# Antibody Fv variants against CbpM

The target was the chaperone modulatory protein CbpM from Gammaproteobacteria.

Target sequence (residues cited without a prefix): MTPVLIELTIEEFTQATDLSRDSLMQMVEEGILVPGQKSGQWRFQAQLVARARRASRLHRDLGIDWSGIALALELLDELEQTRRENRRLRQRLGRFLED

Starting Fv (heavy chain H: and light chain L:, each numbered sequentially): VH: EVQLVQSGAEVKKPGESLKISCKGSGYTSNLYSIGWVRQMPGKGLEWMGDISMLNLRIYYSEKFKVQVTISADKSISTAYLQWSSLKASDTAMYYCARTHPLGRSDDIYWGQGTLVTVSS VL: DIVMTQTPLSLSVTPGQPASISCRSSQSLLDSNGSNLLHWYLQKPGQSPQLLIYEGSNRFEGVPDRFSGSGSGTDFTLKISRVEAEDVGVYYCMQNFSDPRTFGQGTKVEIK

Predicted starting complex, target first:
Amino acid sequence: MTPVLIELTIEEFTQATDLSRDSLMQMVEEGILVPGQKSGQWRFQAQLVARARRASRLHRDLGIDWSGIALALELLDELEQTRRENRRLRQRLGRFLED
Amino acid sequence: EVQLVQSGAEVKKPGESLKISCKGSGYTSNLYSIGWVRQMPGKGLEWMGDISMLNLRIYYSEKFKVQVTISADKSISTAYLQWSSLKASDTAMYYCARTHPLGRSDDIYWGQGTLVTVSS
Amino acid sequence: DIVMTQTPLSLSVTPGQPASISCRSSQSLLDSNGSNLLHWYLQKPGQSPQLLIYEGSNRFEGVPDRFSGSGSGTDFTLKISRVEAEDVGVYYCMQNFSDPRTFGQGTKVEIK
Repeated sequence: MTPVLIELTIEEFTQATDLSRDSLMQMVEEGILVPGQKSGQWRFQAQLVARARRASRLHRDLGIDWSGIALALELLDELEQTRRENRRLRQRLGRFLED
Repeated sequence: EVQLVQSGAEVKKPGESLKISCKGSGYTSNLYSIGWVRQMPGKGLEWMGDISMLNLRIYYSEKFKVQVTISADKSISTAYLQWSSLKASDTAMYYCARTHPLGRSDDIYWGQGTLVTVSS
Repeated sequence: DIVMTQTPLSLSVTPGQPASISCRSSQSLLDSNGSNLLHWYLQKPGQSPQLLIYEGSNRFEGVPDRFSGSGSGTDFTLKISRVEAEDVGVYYCMQNFSDPRTFGQGTKVEIK
């Protein structure tokens, strides 16, 4: 079965994330979220819900401004990519080291 | 050593107030939140809400928003869960847990639990 | 709220035999960075929950390698390759993809 990409309207996305429209607009302005467009209206992939939640909690709970959050999330993305590559490399080496 | 130590078990009557505590120790930063989790007798776990220990901002799960008050005193690294008027249905085990806004492995520290019993 | 459904709700296992627990979410837990925001906890009798697996498949430090997590999106599995007496308790999946955090109903694992 082919995975179905679910896209949310701005109204659906604000409901799914419990975000104000103003906060969502700032996240888009800062590049924290990058929505697609359909008929001139934004469409948000459902997988962005967790990113929006993370940004919101950094802003609300830690008091980090939106541009700082944009940087923090970029760094976290790079870190996760590095962790995945590290795990992949360890798995490949593990078969050799067991011998 | 990171620890979350909760206040002791409580036996109460309906209509009484109650405030239970969760005191943290063994860490050097306020960059975390304390969450509260309810476990009703014989049931699973329910996230009630959480409070930032940095700026005291609170998230409430909608189910619990009007039933409890979450607060903290960050000078003593202590979070609180509070009822103004207990009901029999509030009988449960209550856990606190340390969380991080990013939801990473830092979400591993749980208090020992506080049993709250509300009966006539 | 995201609904988390575990199966089975109860599991009785002969020591040394494998066990498998399924967790299904009402919507995808796949974050835009490629991580699955699904975590597994064990609550041993009389104890607080403890983290076993985070982000779908990563064992937390100190967790024995007989525990493994797999799956993506909406379907996740926790496997115990050889069940030991210390593994008895209730296993919960939990998501932090969106607020509020939600748990599955729990799977009670017993030794027969």

All structures and effects on binding described here came from computation, not from experiment.

Round 1. H:P101I + L:D31Y scored far below the starting design, which remained the template, the best design so far. H:Pro101 had rested against Leu62, and L:Asp31 had formed a salt bridge with Arg54. The variant could not be placed reliably on the target, so its contacts were unknown. Losing the charge pair or proline's restraint on CDR-H3 could each have been responsible.

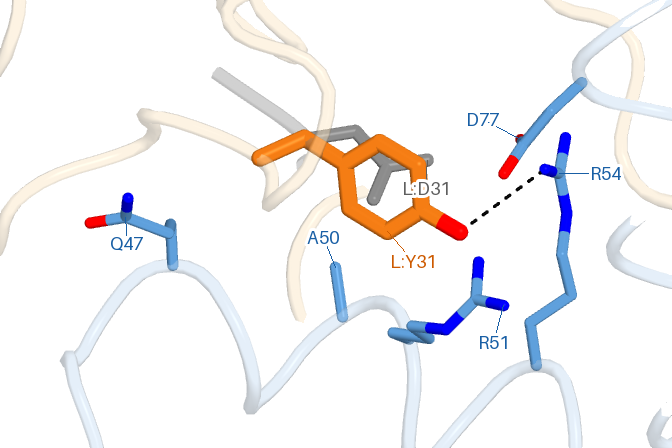
L:D31Y near Gln47, Ala50, Arg51, Arg54 and Asp77, with the old side chain gray, the new one orange and target residues blue. The close-ups each come from a single predicted structure, whose polar contacts are dashed; the text counts only contacts that most of the models share.

Round 2. L:S35N + L:D99E was predicted to destabilize the complex severely. In the template, L:Ser35 hydrogen-bonded to Arg84, while L:Asp99 formed salt bridges with Arg53 and Arg57. No dependable binding mode emerged for the variant. Both substitutions kept the polarity or charge but lengthened the side chain, suggesting that at least one site was sensitive to reach.

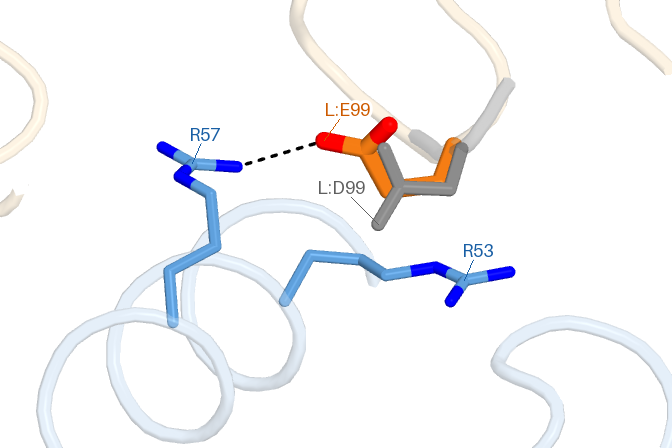
L:D99E beside Arg53 and Arg57.

Round 3. H:L102Q was expected to hurt binding badly. H:Leu102 had nestled against Arg54, Leu58 and Leu76, and with glutamine there the arrangement of the complex became uncertain. A polar amide probably suited this largely hydrophobic patch poorly, since burying it sacrifices hydrogen bonds to water that leucine side chains cannot replace.

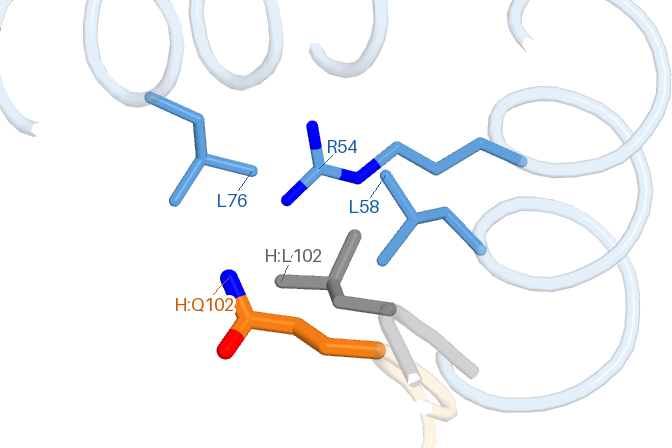
H:L102Q among Arg54, Leu58 and Leu76.

Round 4. With H:L31F + H:S52H, the design scored far below the template. H:Leu31 had only grazed Leu62, whereas H:Ser52 had lain against Asp61 and hydrogen-bonded to its backbone. The variant had no trustworthy placement. Serine can approach a backbone closely, so a histidine ring may have crowded the site, although the phenylalanine could also have contributed.

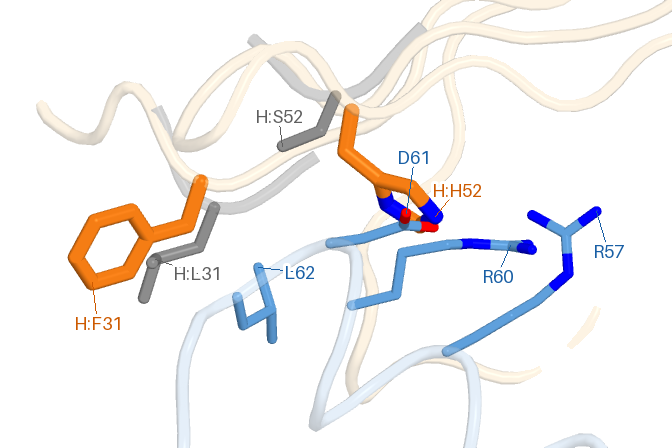
H:L31F + H:S52H overlaid on the template's pose, with Arg57, Arg60, Asp61 and Leu62.

Round 5. Strong destabilization was predicted for H:S33P + L:R101Q. H:Ser33 had made marginal contact with Asp61, and L:Arg101 had sat near the similarly charged Arg53 and Arg57. Removing that charge might have eased repulsion, yet no convincing complex resulted. The old contacts did not explain this; proline may have distorted CDR-H1, or the arginine may have had a structural role.

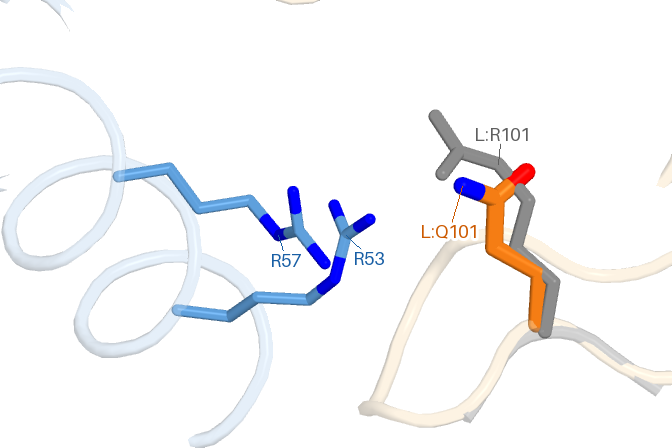
L:R101Q superimposed on the template's pose, near Arg53 and Arg57.

Round 6. L:L30W + L:S35R scored far below the template. Within CDR-L1, L:Leu30 had brushed Gln47 and L:Ser35 had hydrogen-bonded to Arg84. The new side chains could not be located with confidence. Putting a long, positive residue beside Arg84 was plausibly unfavorable, but its effect could not be separated from the bulk of tryptophan.

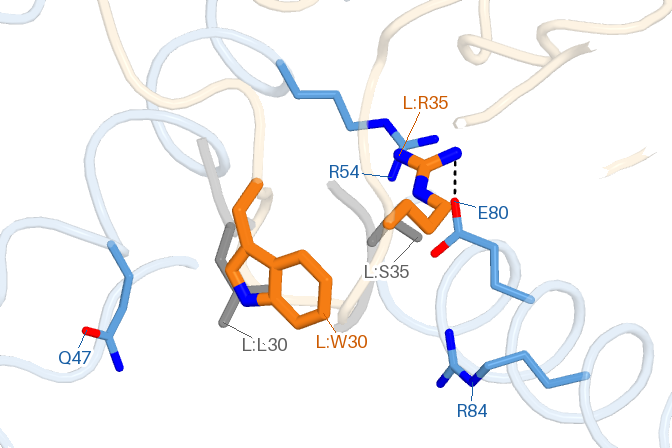
L:L30W + L:S35R with Gln47, Arg54, Glu80 and Arg84.

Round 7. The single substitution L:S98G was expected to hurt greatly. L:Ser98 had scarcely reached Val49 and Arg53, so direct contacts did not account for the variant's lack of a reliable binding mode. Glycine gives a backbone extra freedom, and it may have loosened CDR-L3 between the contact residues L:Phe97 and L:Asp99.

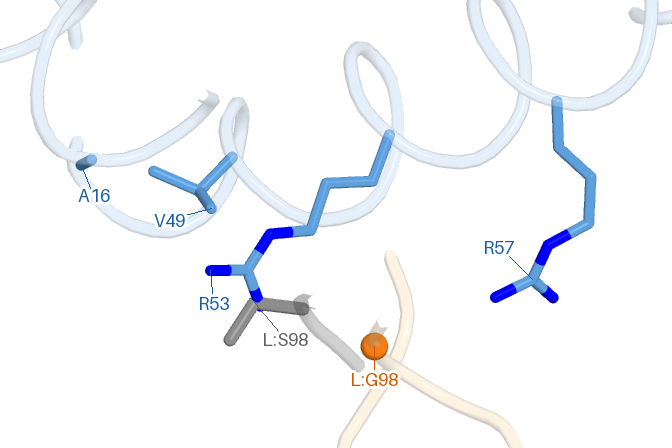
L:S98G with Ala16, Val49, Arg53 and Arg57.

Round 8. L:N58D was predicted to stabilize the complex, and this variant became the template. In CDR-L2, L:Asn58 had hydrogen-bonded to Arg87; the aspartate lay against the same arginine and formed a salt bridge. Because the two side chains have nearly the same shape, the gain likely came from adding a complementary charge without needing more room.

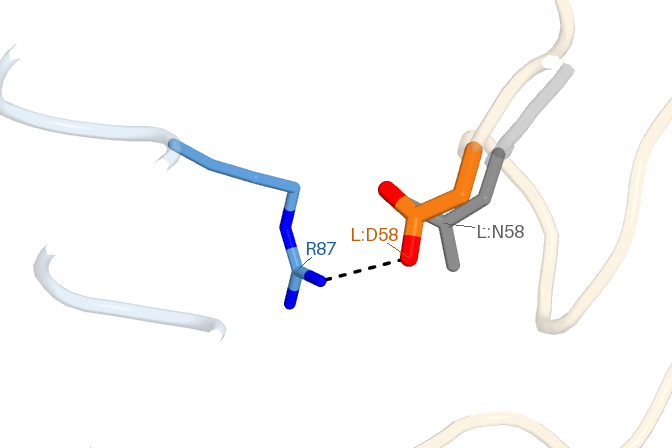
L:N58D beside Arg87.

Round 9. L:D99Q scored far below the new template. L:Asp99 had leaned on Arg53 and paired with the charges of both Arg53 and Arg57, which neutral glutamine cannot do. The modelled complex was no longer reliable. Charge probably mattered here, and round 2 hinted that length did too, although glutamate had not been tested alone.

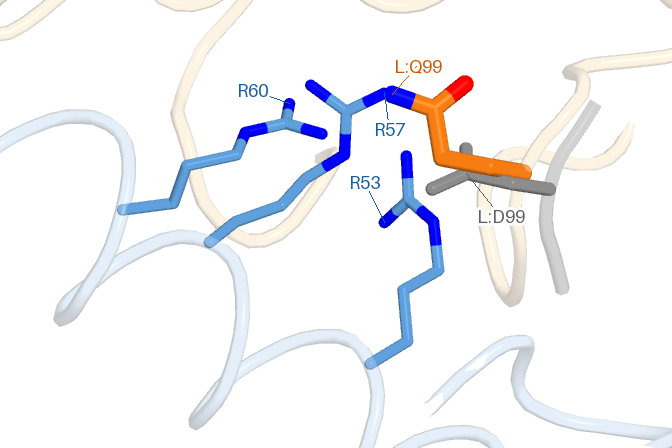
L:D99Q overlaid on the template's pose, with Arg53, Arg57 and Arg60.

Round 10. Together, H:R104E + L:N96Q were predicted to destabilize the complex greatly. In this template, H:Arg104 formed a salt bridge with Glu80 despite lying near Arg83, and the backbone of L:Asn96 hydrogen-bonded to Arg53. The variant's position on the target was unresolved. Charge reversal may have turned attraction to Glu80 into repulsion, while the longer glutamine may have disturbed CDR-L3.

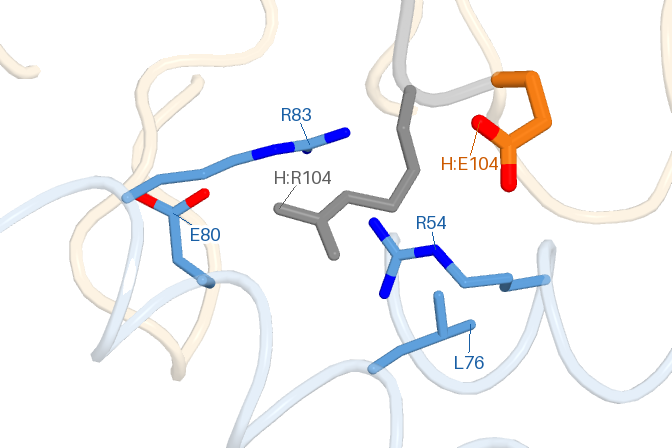
H:R104E superimposed on the template's pose, with Arg54, Leu76, Glu80 and Arg83.

Round 11. L:S35D + L:N96Y scored below the template. L:Ser35 had by now been hydrogen-bonding to Glu80; aspartate gained a salt bridge with Arg84 but brought a negative charge close to Glu80. L:Tyr96 hardly touched Arg53, giving up the backbone hydrogen bond. Nearby, L:Asn33 gained a hydrogen bond to Asp77, but L:Asp31 lost contact with Ala50, and L:Ser32 lost its packing and backbone hydrogen bond with Gln47. These costs apparently outweighed the gains.

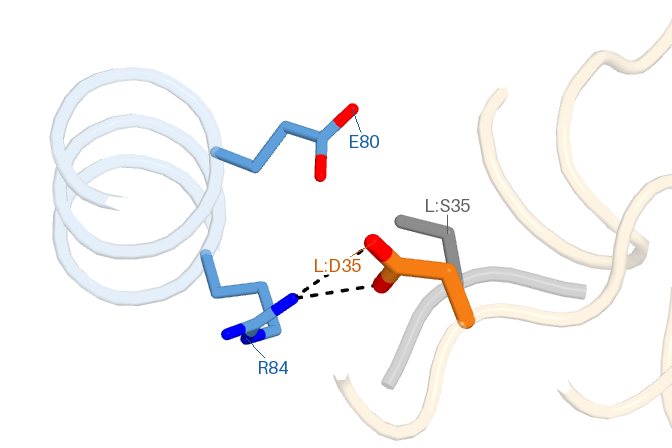
L:S35D near Glu80 and Arg84.

Round 12. H:D50I was expected to hurt binding severely. H:Asp50 had formed a salt bridge with Arg57 while sitting close to the negative Asp61. Isoleucine left no credible bound arrangement. The attraction to Arg57 was probably worth more than any repulsion from Asp61, and a branched hydrocarbon offered little to either charge.

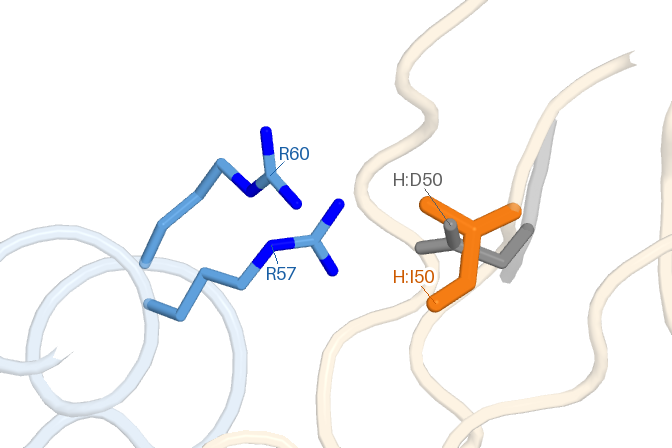
H:D50I laid onto the template's pose, with Arg57 and Arg60.

Round 13. H:L54F + L:E55H scored about level with the template and was not carried forward. H:Phe54 packed against Leu62, as leucine had. L:His55 only skimmed Glu80, removing the close approach of two acids, but H:Arg104 lost its salt bridge with Glu80 and L:Asp31 its contact with Ala50. Gains and losses may have cancelled, or each may have been small.

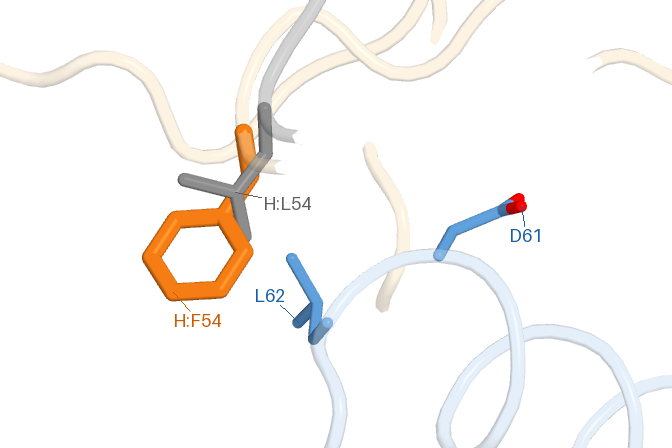
H:L54F beside Asp61 and Leu62.

Round 14. H:I58T was expected neither to help nor to hurt, and the template stayed as it was. Both isoleucine and threonine made only glancing contact with Arg60. This CDR-H2 position seemed too peripheral for the change in polarity to matter.

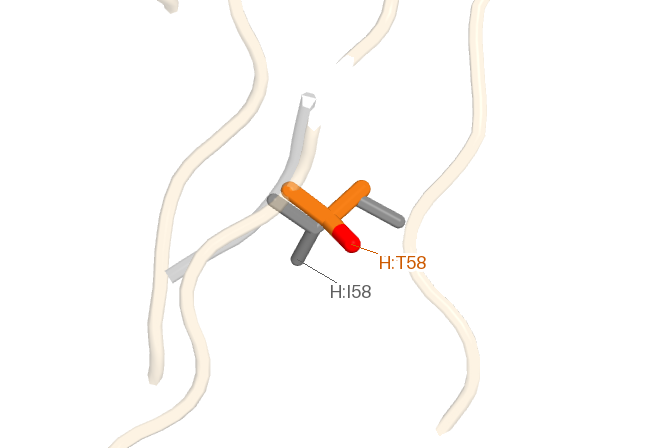
H:I58T, with no target residue near enough to be drawn.

Round 15. H:L54Y scored above the template and was carried forward alongside L:N58D. Tyrosine kept the packing against Leu62, while the backbone hydrogen bond from L:Asn96 to Arg53 disappeared. These contacts did not explain the gain. A ring with a polar tip may have suited the site, but phenylalanine had been tried only with a second substitution, so the hydroxyl's role remained uncertain.

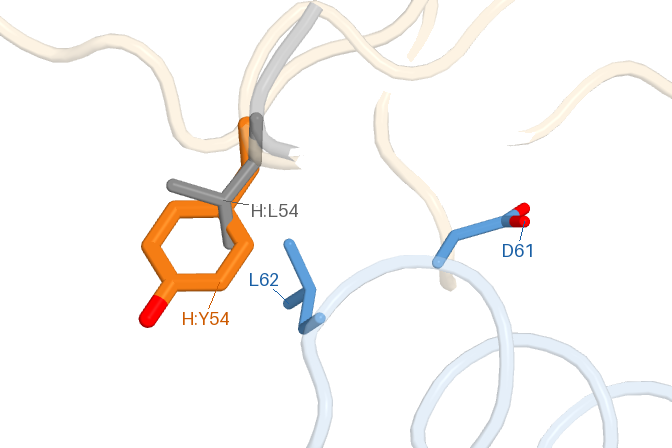
H:L54Y beside Asp61 and Leu62.

Round 16. For H:S52T + H:P101L, the prediction was a large destabilization. H:Ser52 had hydrogen-bonded to the backbone of Asp61, and H:Pro101 had contacted Leu62; the variant could not be confidently positioned. As in rounds 1 and 4, larger residues at these sites accompanied a steep drop. That suggested tight space or a need for proline's rigidity, although neither position was ever changed alone.

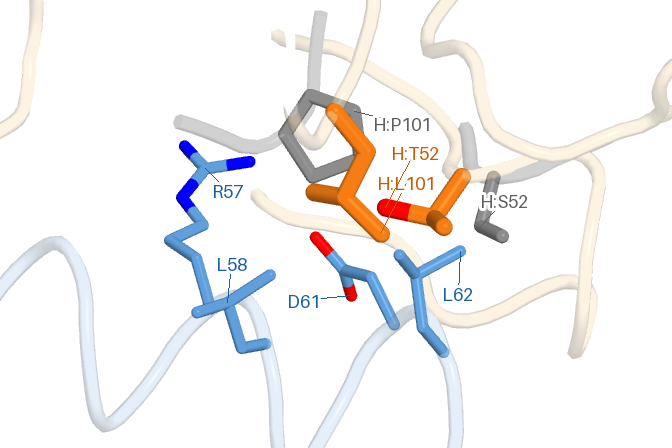
H:S52T + H:P101L overlaid on the template's pose, with Arg57, Leu58, Asp61 and Leu62.

Round 17. H:R57A + L:E55Q was expected to help, and both substitutions were kept. H:Ala57 still packed against Arg60, now without a positive charge of its own. L:Glu55 had formed a salt bridge with Arg83 but lain close to Glu80; glutamine gave up that bridge and hydrogen-bonded to Glu80. The backbone bond from L:Asn96 to Arg53 returned, while H:Tyr59 lost contact with the target's Arg57. Either substitution may have relieved repulsion, and neither could be credited alone.

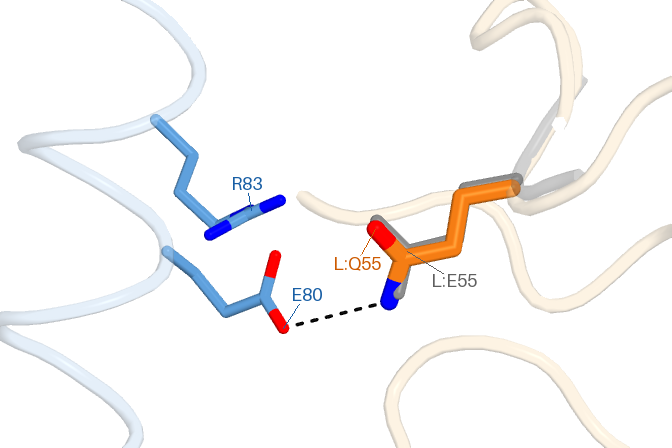
L:E55Q near Glu80 and Arg83.

The best design overall carried H:L54Y + H:R57A + L:E55Q + L:N58D. It scored far above the start, and its interface was predicted with confidence.

Final sequence: VH: EVQLVQSGAEVKKPGESLKISCKGSGYTSNLYSIGWVRQMPGKGLEWMGDISMYNLAIYYSEKFKVQVTISADKSISTAYLQWSSLKASDTAMYYCARTHPLGRSDDIYWGQGTLVTVSS VL: DIVMTQTPLSLSVTPGQPASISCRSSQSLLDSNGSNLLHWYLQKPGQSPQLLIYQGSDRFEGVPDRFSGSGSGTDFTLKISRVEAEDVGVYYCMQNFSDPRTFGQGTKVEIK

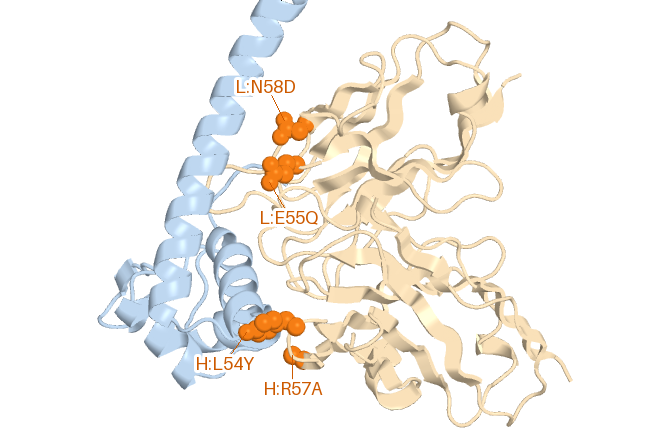
The whole final complex, with CbpM pale blue, the Fv pale orange and the side chains that differ from the start as orange spheres.

Against this mostly helical, arginine-rich surface, the predictions favored well-placed aspartates: H:Asp50 facing Arg57, L:Asp99 facing Arg53 and Arg57, and L:Asp58 facing Arg87. Single substitutions supported each of these, while L:Asp31 at Arg54 fitted the pattern on less direct evidence. Around Glu80, where the target's charges were mixed, the favored design used neutral hydrogen-bonding residues, L:Ser35 and L:Gln55, together with the positive H:Arg104.

At the hydrophobic patch around Leu58 and Leu62, the predictions favored H:Leu102 and H:Tyr54, with H:Pro101 retained beside them. The small H:Ser52 and the polar H:Asn55 bonded to the adjacent target backbone, and L:Phe97 covered Gln47, Val49 and Ala50, although those last two binder residues were never varied.

The predictions argued against neutralizing the paired aspartates, making H:Leu102 polar or putting glycine in place of L:Ser98. More tentatively, they disfavored adding bulk at H:Ser52, H:Pro101, L:Ser35 or L:Asn96, and placing an acid beside Glu80, even where it could also reach an arginine.